# Nanobody design against a bacteriocin immunity protein

The target was the bacteriocin immunity protein of Streptococcus hyointestinalis.

Target sequence: MKEKETALLMLDNLLADQTIQDNPTLYQLFELGRKRVQNVQKEPELNMVLASISSDLSRYLMLHKYKAPQSAISFGYWVSKYPHKWQGFFPTLQMLAMSLLGMFK

Starting nanobody, numbered sequentially along the chain: QVQLVESGGGLVQAGGSLRLSCAASRSISNIDYMGWYRQAPGKQRELVADINLVGIADYADSVKGRFTIARDNAKNTAYLQMNSLKPEDTAVYYCNAVLYSGPPRELWGQGTQVTVSS

Co-folded model of the target and the binder:
Amino acid sequence: MKEKETALLMLDNLLADQTIQDNPTLYQLFELGRKRVQNVQKEPELNMVLASISSDLSRYLMLHKYKAPQSAISFGYWVSKYPHKWQGFFPTLQMLAMSLLGMFK
Amino acid sequence: QVQLVESGGGLVQAGGSLRLSCAASRSISNIDYMGWYRQAPGKQRELVADINLVGIADYADSVKGRFTIARDNAKNTAYLQMNSLKPEDTAVYYCNAVLYSGPPRELWGQGTQVTVSS
Repeated sequence: MKEKETALLMLDNLLADQTIQDNPTLYQLFELGRKRVQNVQKEPELNMVLASISSDLSRYLMLHKYKAPQSAISFGYWVSKYPHKWQGFFPTLQMLAMSLLGMFK
Repeated sequence: QVQLVESGGGLVQAGGSLRLSCAASRSISNIDYMGWYRQAPGKQRELVADINLVGIADYADSVKGRFTIARDNAKNTAYLQMNSLKPEDTAVYYCNAVLYSGPPRELWGQGTQVTVSS
């Protein structure tokens, strides 16, 4: 699975990033996410795990005034493009993305 | 069906403390997050604290250091200890639970009123 290896590489880079290492909450979020990705065996399972990491990051953003290290934001953008079949489950990420993209007038 | 039931709200003077509880009406396994939202009159609902399956908690800046969230996974119950309460903490507090395994879903309580008088 090419996308599984890409996700693991991106998560490894996040966990090595100093701004993530200095943020225990985000470090643990991505470490748990990496463990879940590593255990994936099939592509539908990967999509569900990536969606859960996106949802966790969205909850972090809501608690922290939509502020996070740049590397976490960049990862959030990348993971948000994966399709989600559980629409009622992830409206928070889409709303937060619209908030961050300048829905404040 | 499974419902979340909050308790522990009420009227308290500024500087006081309250402890909210939120329990699932039936046993359910693998709740990935439990958390508390609040909504004051005329304001948008806001997430104030959550705690994941392994016990890692996070807080909004407005409550950090004053509120403590905990969960008892065996009872599917979350607690919010609210210390040093301020009039601006006055709101309806809603419990929330998120499940990723099985059918992914989100559960909500009916809310409990917290009123902090000066």

All structures and outcomes here were computed, and none was confirmed by experiment.

## CDR3 contacts

Trial 1 made the binder substitutions Pro104Asn and Arg105Asn in CDR3, where the proline had rested on target Trp86 and the arginine had grazed target Phe89. When it came to this pair, predicted binding got much worse than for the starting design. The variant could not be placed reliably on the target, and neither substitution could be blamed alone.

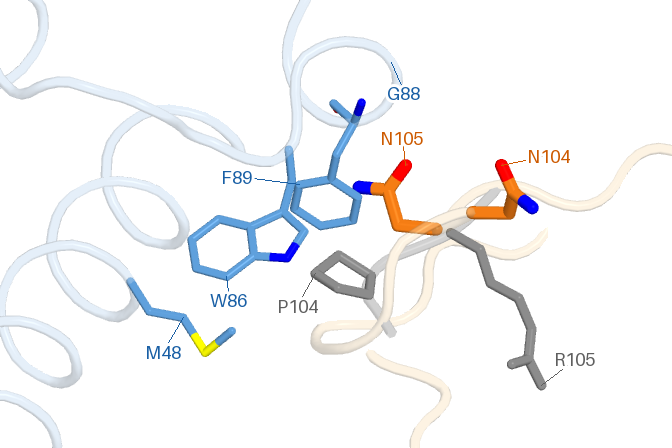
Pro104Asn and Arg105Asn on the earlier pose near target Trp86 and Phe89, with old side chains gray, new ones orange and target residues blue. The close-ups each come from a single predicted structure, whose polar contacts are dashed; some don't hold up in repeat predictions, and the text doesn't count them.

Trial 2 tested Tyr100Phe, at a tyrosine that lay against target Ser52, Ser55, Asp56 and Phe89 and hydrogen-bonded to Ser55 and Asp56. Introducing it sharply lowered predicted binding, and no dependable pose emerged. Phenylalanine lacks only the hydroxyl, so that group's hydrogen bonds probably helped anchor the starting design.

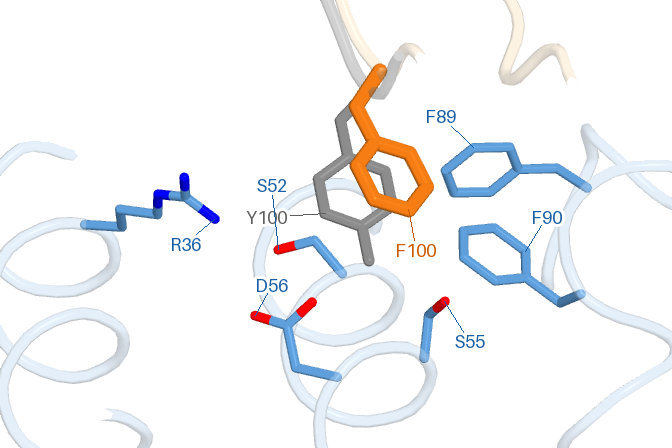
Tyr100Phe on the earlier pose, near target Ser52, Ser55, Asp56 and Phe89.

## CDR1 and CDR2 along the target helices

Trial 3 combined Leu53Ile and Val54Asp in CDR2, where neither original residue had a consistent target contact. Against the target, this form was predicted to perform better than the starting design, and it became the incumbent.

Ile53 still had no steady partner, but Asp54 lay against target Leu32 and formed a salt bridge with target Arg36, despite sitting near the target's negatively charged Asp56. Binder Asp32 gave up its own bridge to that arginine, while binder Tyr33 gained hydrogen bonds to target Ser55 and the Asp56 backbone. The new acid was the likelier contributor, although it was not tested alone.

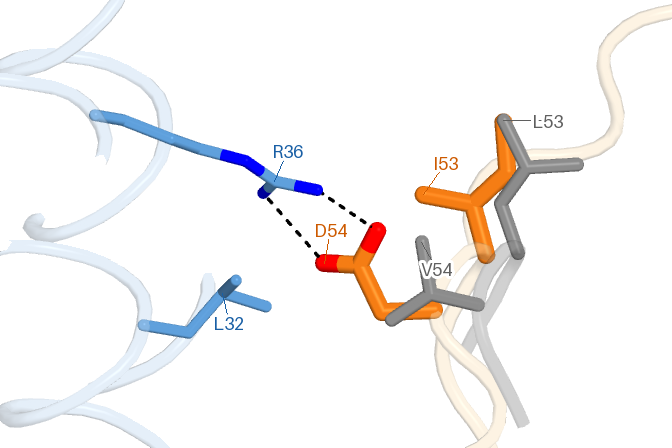
Val54Asp and Leu53Ile near target Leu32 and Arg36, with the old binder laid onto the new pose.

Trial 4 made Tyr33His in CDR1. The tyrosine had touched target Ser55, Asp56 and Arg59, hydrogen-bonding to the first two. With this substitution, modelled binding got better, and it was carried forward.

Histidine kept all three neighbours and the bonds to target Asp56, though not the bond to Ser55. Binder Asp32 gained a hydrogen bond to target Ser52 and replaced binder Asp54 as the acid close to target Asp56. The smaller polar ring may have let the loop settle more comfortably against the helix.

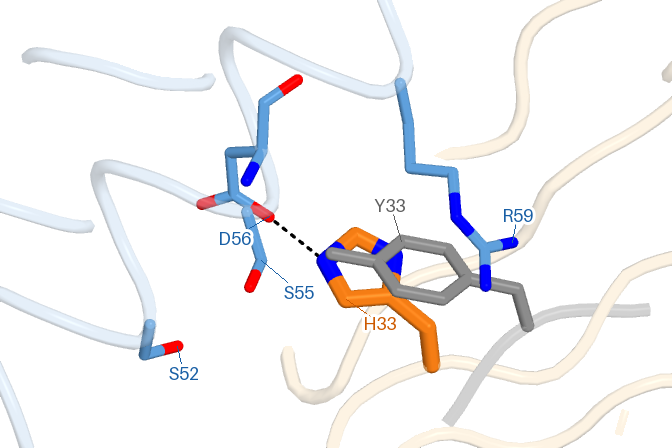
Tyr33His with target Ser52, Ser55, Asp56 and Arg59.

## Around target Met48 and Trp86

Trial 5 paired Met34Gly in CDR1 with Gly102Pro in CDR3, at positions with no consistent target contact. Introducing them raised predicted binding, and both joined the incumbent.

Pro102 sat against target Met48 and Trp86, while Gly34 only brushed target Arg59. Binder Tyr37 gained a hydrogen bond to that arginine, and binder Tyr100 picked up target Met48 while losing its Ala51 contact and Ser55 bond. Proline plausibly supplied nonpolar surface and a stiffer loop, but the glycine's share could not be separated.

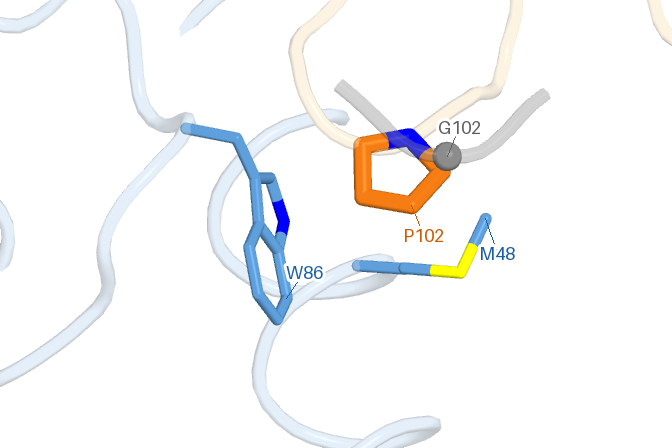
Gly102Pro with target Met48 and Trp86.

Trial 6 applied Pro103Arg and Pro104Glu to two prolines resting on target Trp86. This form performed on a par with the incumbent in the prediction and was not kept. Neither charged residue made a lasting target contact, which suggested that these two proline contacts were dispensable.

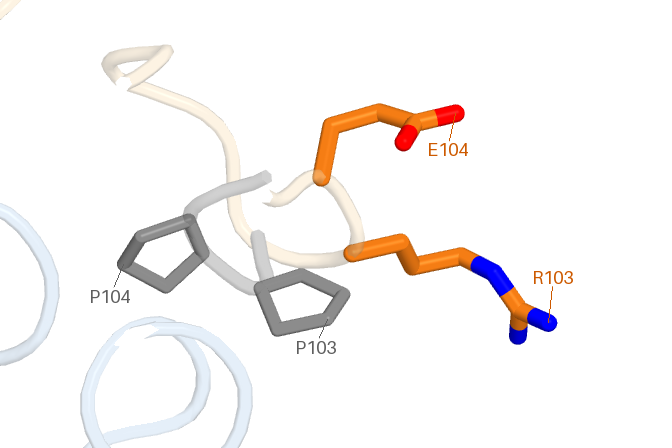
Pro103Arg and Pro104Glu, with the old binder laid onto the new pose and no target residue close enough to draw.

## CDR2 and CDR3 across the helical face

Trial 7 combined Asn52Asp and Tyr100Ala. The asparagine had hydrogen-bonded to target Asp56, and the tyrosine had covered target Met48 and Ser52. When it came to this pair, predicted binding got far worse, with no credible pose. Facing one acid with another could have caused repulsion, and alanine removed the aromatic ring; either might have been enough.

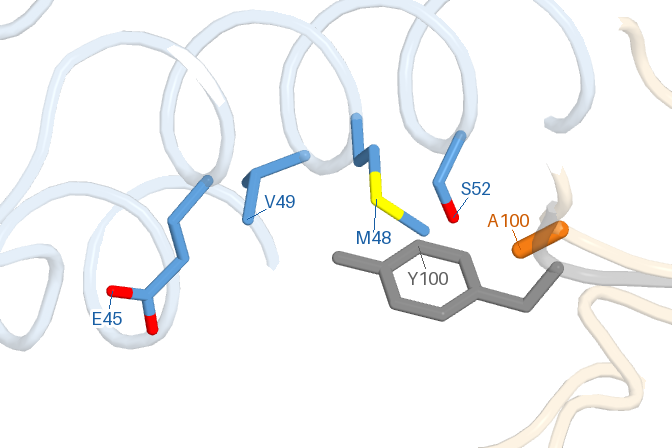
Tyr100Ala on the earlier pose, near target Met48, Val49 and Ser52.

Trial 8 tested Ile56Ser in CDR2, where the isoleucine had nestled against target Gln28, Leu29 and Leu32. Introducing serine greatly lowered expected binding and left the binder's placement uncertain. A small polar side chain probably could not cover this largely nonpolar patch.

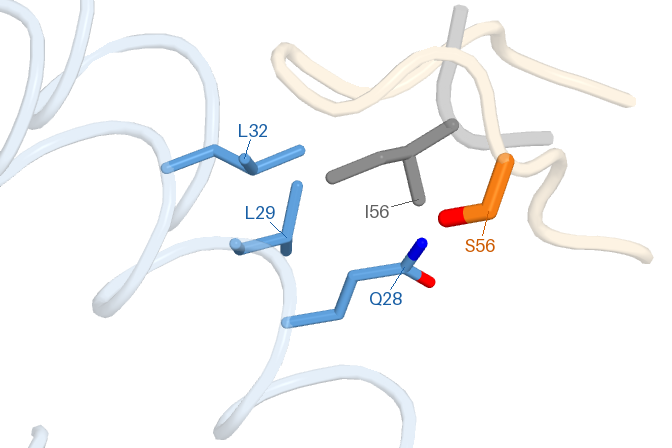
Ile56Ser on the earlier pose, near target Gln28, Leu29 and Leu32.

Trial 9 made Asp58Arg and Glu106Ile. The aspartate had touched target Thr25, Leu63 and His64, hydrogen-bonding to the histidine, and the glutamate had formed a salt bridge with target Arg59. Against the target, this form was predicted to perform far worse than the incumbent, and it had no reliable pose. Removing two acids and adding a positive charge likely suited the arginine-bearing surface poorly.

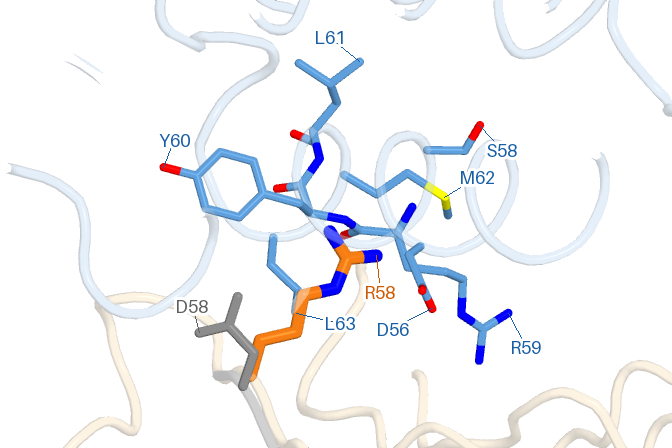
Asp58Arg on the earlier pose, near target Arg59, Tyr60, Met62 and Leu63.

Trial 10 paired Ile53His with Asn96Tyr. The isoleucine had only skimmed target Arg36 and Ser52, whereas the CDR3 asparagine had hydrogen-bonded to target Arg59. With these substitutions, computed binding got much worse.

The pose shifted, leaving His53 and Tyr96 in only glancing contact with target Arg36 and Arg59, respectively. Binder His33 also lost its hydrogen bond to target Asp56. The bulky tyrosine may have disrupted the polar centre of the interface, though the new histidine could have contributed.

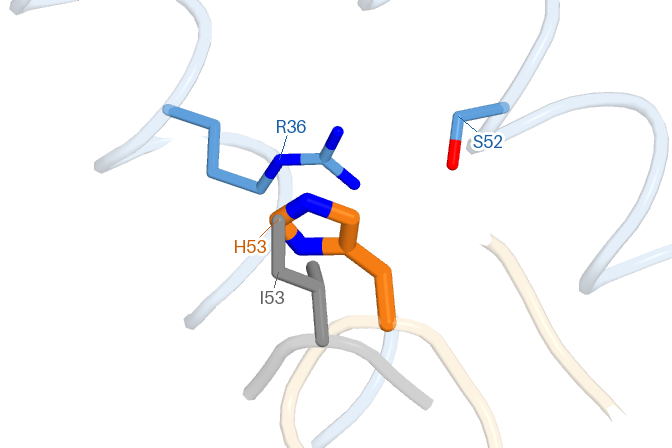
Ile53His with target Arg36 and Ser52.

## From target Met48 to Arg59

Trial 11 combined His33Phe and Tyr100Phe. The histidine had touched target Ser55, Asp56 and Arg59, with a hydrogen bond to Asp56, and the tyrosine had lain on target Met48 and Ser52. Introducing both phenylalanines steeply lowered predicted binding, and no trustworthy pose remained. Both side chains stayed aromatic but lost their polar groups, suggesting that a ring alone was insufficient at one or both sites.

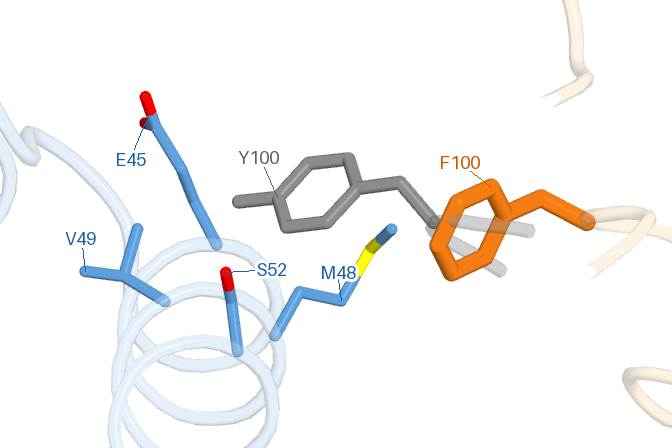
Tyr100Phe on the earlier pose, near target Glu45, Met48, Val49 and Ser52.

Trial 12 joined Asp54Phe to Tyr100Phe. The aspartate had touched target Leu32 and bridged to Arg36, while the tyrosine had met target Met48 and Ser52. The resulting form was modelled as binding far worse than the incumbent.

Phe54 touched the same target residues without the salt bridge, and Phe100 kept its neighbours and added target Ala51. Binder Ile56, Asp58 and Pro102 each lost some packing. The missing charge pair was a plausible cause, but Tyr100Phe had already been harmful alone in the starting design.

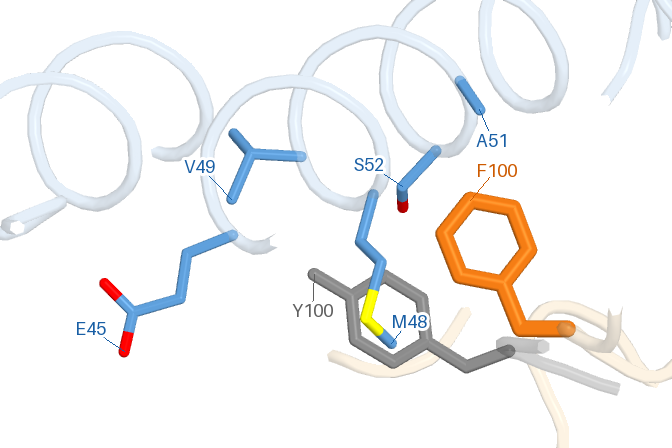
Tyr100Phe with target Met48, Ala51 and Ser52.

Trial 13 made Asn96Gln, lengthening the amide side chain that hydrogen-bonded to target Arg59. When it came to this substitution, predicted binding stayed about where it was, and the incumbent stood. Glutamine preserved the bond, while binder Glu106 lost its salt bridge to the same arginine. Either amide apparently fitted, and that bridge seemed nonessential here.

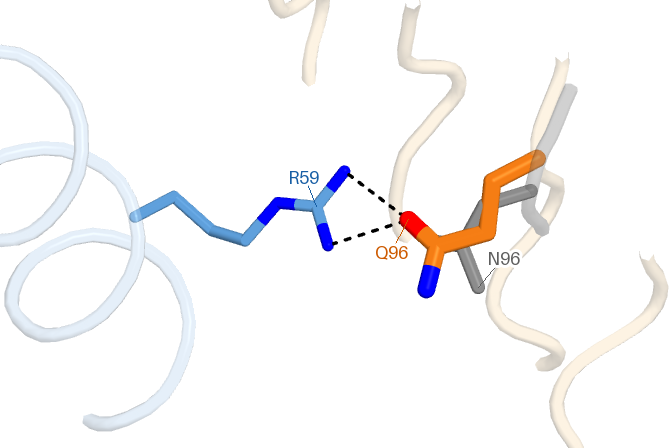
Asn96Gln with target Arg59.

## The CDR2 and CDR3 edges

Trial 14 combined Asp58Glu and Pro103Ile. The aspartate had contacted target Thr25 and Leu63 and bonded to His64, and the proline had rested on target Trp86. Introducing the pair lowered modelled binding severely, with no well-defined pose. Since binder position 103 had tolerated arginine in trial 6, the longer acid was the stronger suspect, although a branched isoleucine might also have disturbed CDR3.

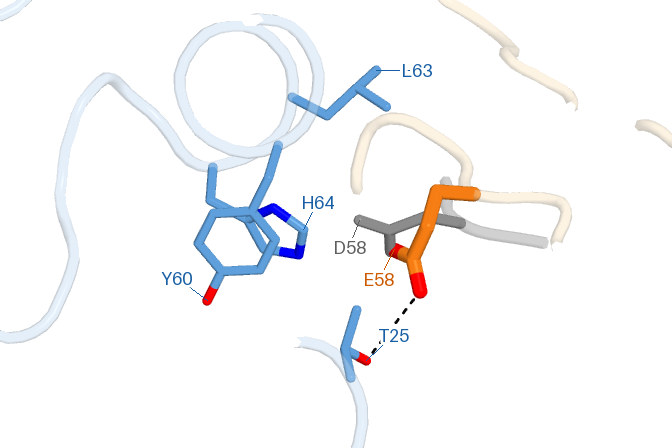
Asp58Glu with target Thr25, Tyr60, Leu63 and His64.

Trial 15 made Ile56Met and Pro102His. The isoleucine had covered target Gln28, Leu29 and Leu32, and the proline had touched target Met48 and Trp86. Against the target, this form was predicted to perform about as well as the incumbent, which was retained.

Met56 covered the same patch and reached target Thr25, while His102 kept only target Trp86. Binder His33 switched its hydrogen bond from target Asp56 to Arg59. Methionine probably preserved the nonpolar cover that serine could not provide.

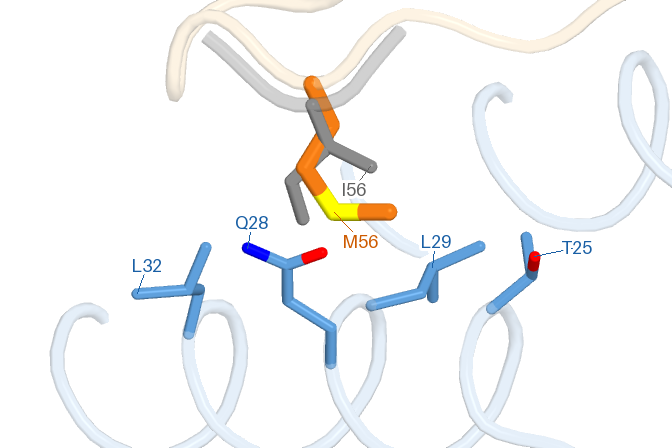
Ile56Met with target Thr25, Gln28, Leu29 and Leu32.

Trial 16 paired Ile56Asn, on that same target patch, with Glu106Tyr, at the acid that bridged to target Arg59. With this pair, predicted binding got far worse.

Asn56 hydrogen-bonded to target Gln28 but left both leucines. Tyr106 exchanged the salt bridge for a hydrogen bond to target Ser55 and contact with Phe89, and binder Asn52 lost its bond to target Asp56. The new bonds apparently did not repay the lost contacts, consistent with the earlier result for a polar residue at binder position 56.

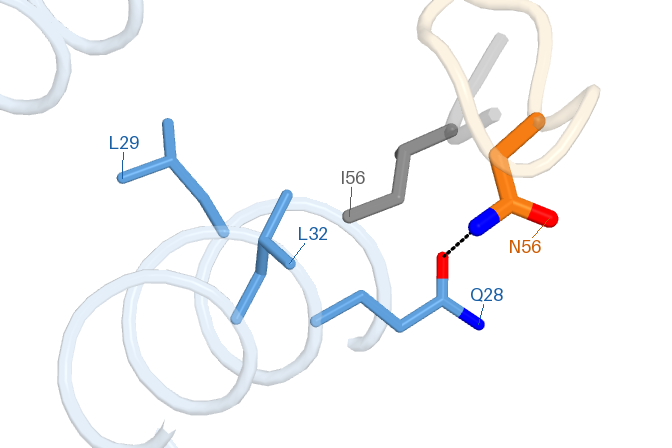
Ile56Asn with target Gln28, Leu29 and Leu32.

## The whole interface

The best design came from trial 5 and was predicted to bind far better than the start. It carried Tyr33His, Met34Gly, Leu53Ile, Val54Asp and Gly102Pro, and its interface was modelled with confidence.

Final sequence: QVQLVESGGGLVQAGGSLRLSCAASRSISNIDHGGWYRQAPGKQRELVADINIDGIADYADSVKGRFTIARDNAKNTAYLQMNSLKPEDTAVYYCNAVLYSPPPRELWGQGTQVTVSS

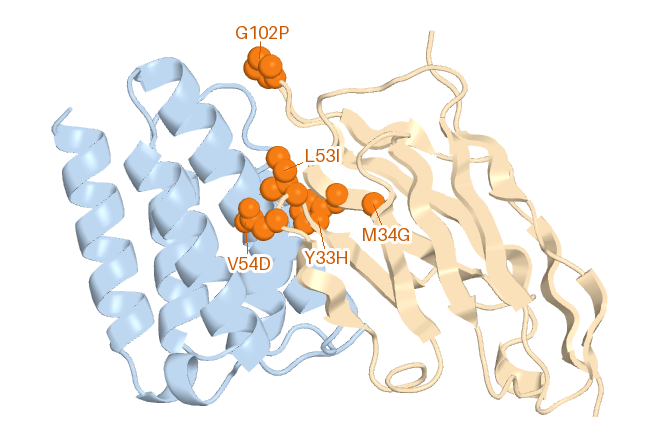
The final complex, with the target pale blue, the binder pale orange and side chains that differ from the start as orange spheres.

The predictions favored a polar centre flanked by nonpolar contacts. Target Asp56 took hydrogen bonds from binder His33 and Asn52, with histidine preferred to tyrosine at position 33. Target Arg59 was met by binder Asp50, Glu106, Tyr37 and an amide at position 96. In CDR2, the favored arrangement was an acid at 54 facing target Arg36, a sizeable nonpolar residue at 56 over target Leu29 and Leu32, and aspartate at 58 beside target His64. In CDR3, it was Tyr100 on target Met48 and Ser52, with a ring at 102 against target Trp86; positions 103 and 104 tolerated some change.

The predictions most directly disfavored a small polar residue at binder position 56 and loss of the Tyr100 hydroxyl. On the less certain evidence of paired substitutions, they also argued against an acid at binder position 52, phenylalanine at 33 or 54, a bulky ring at 96, and lengthening the acid or reversing its charge at 58.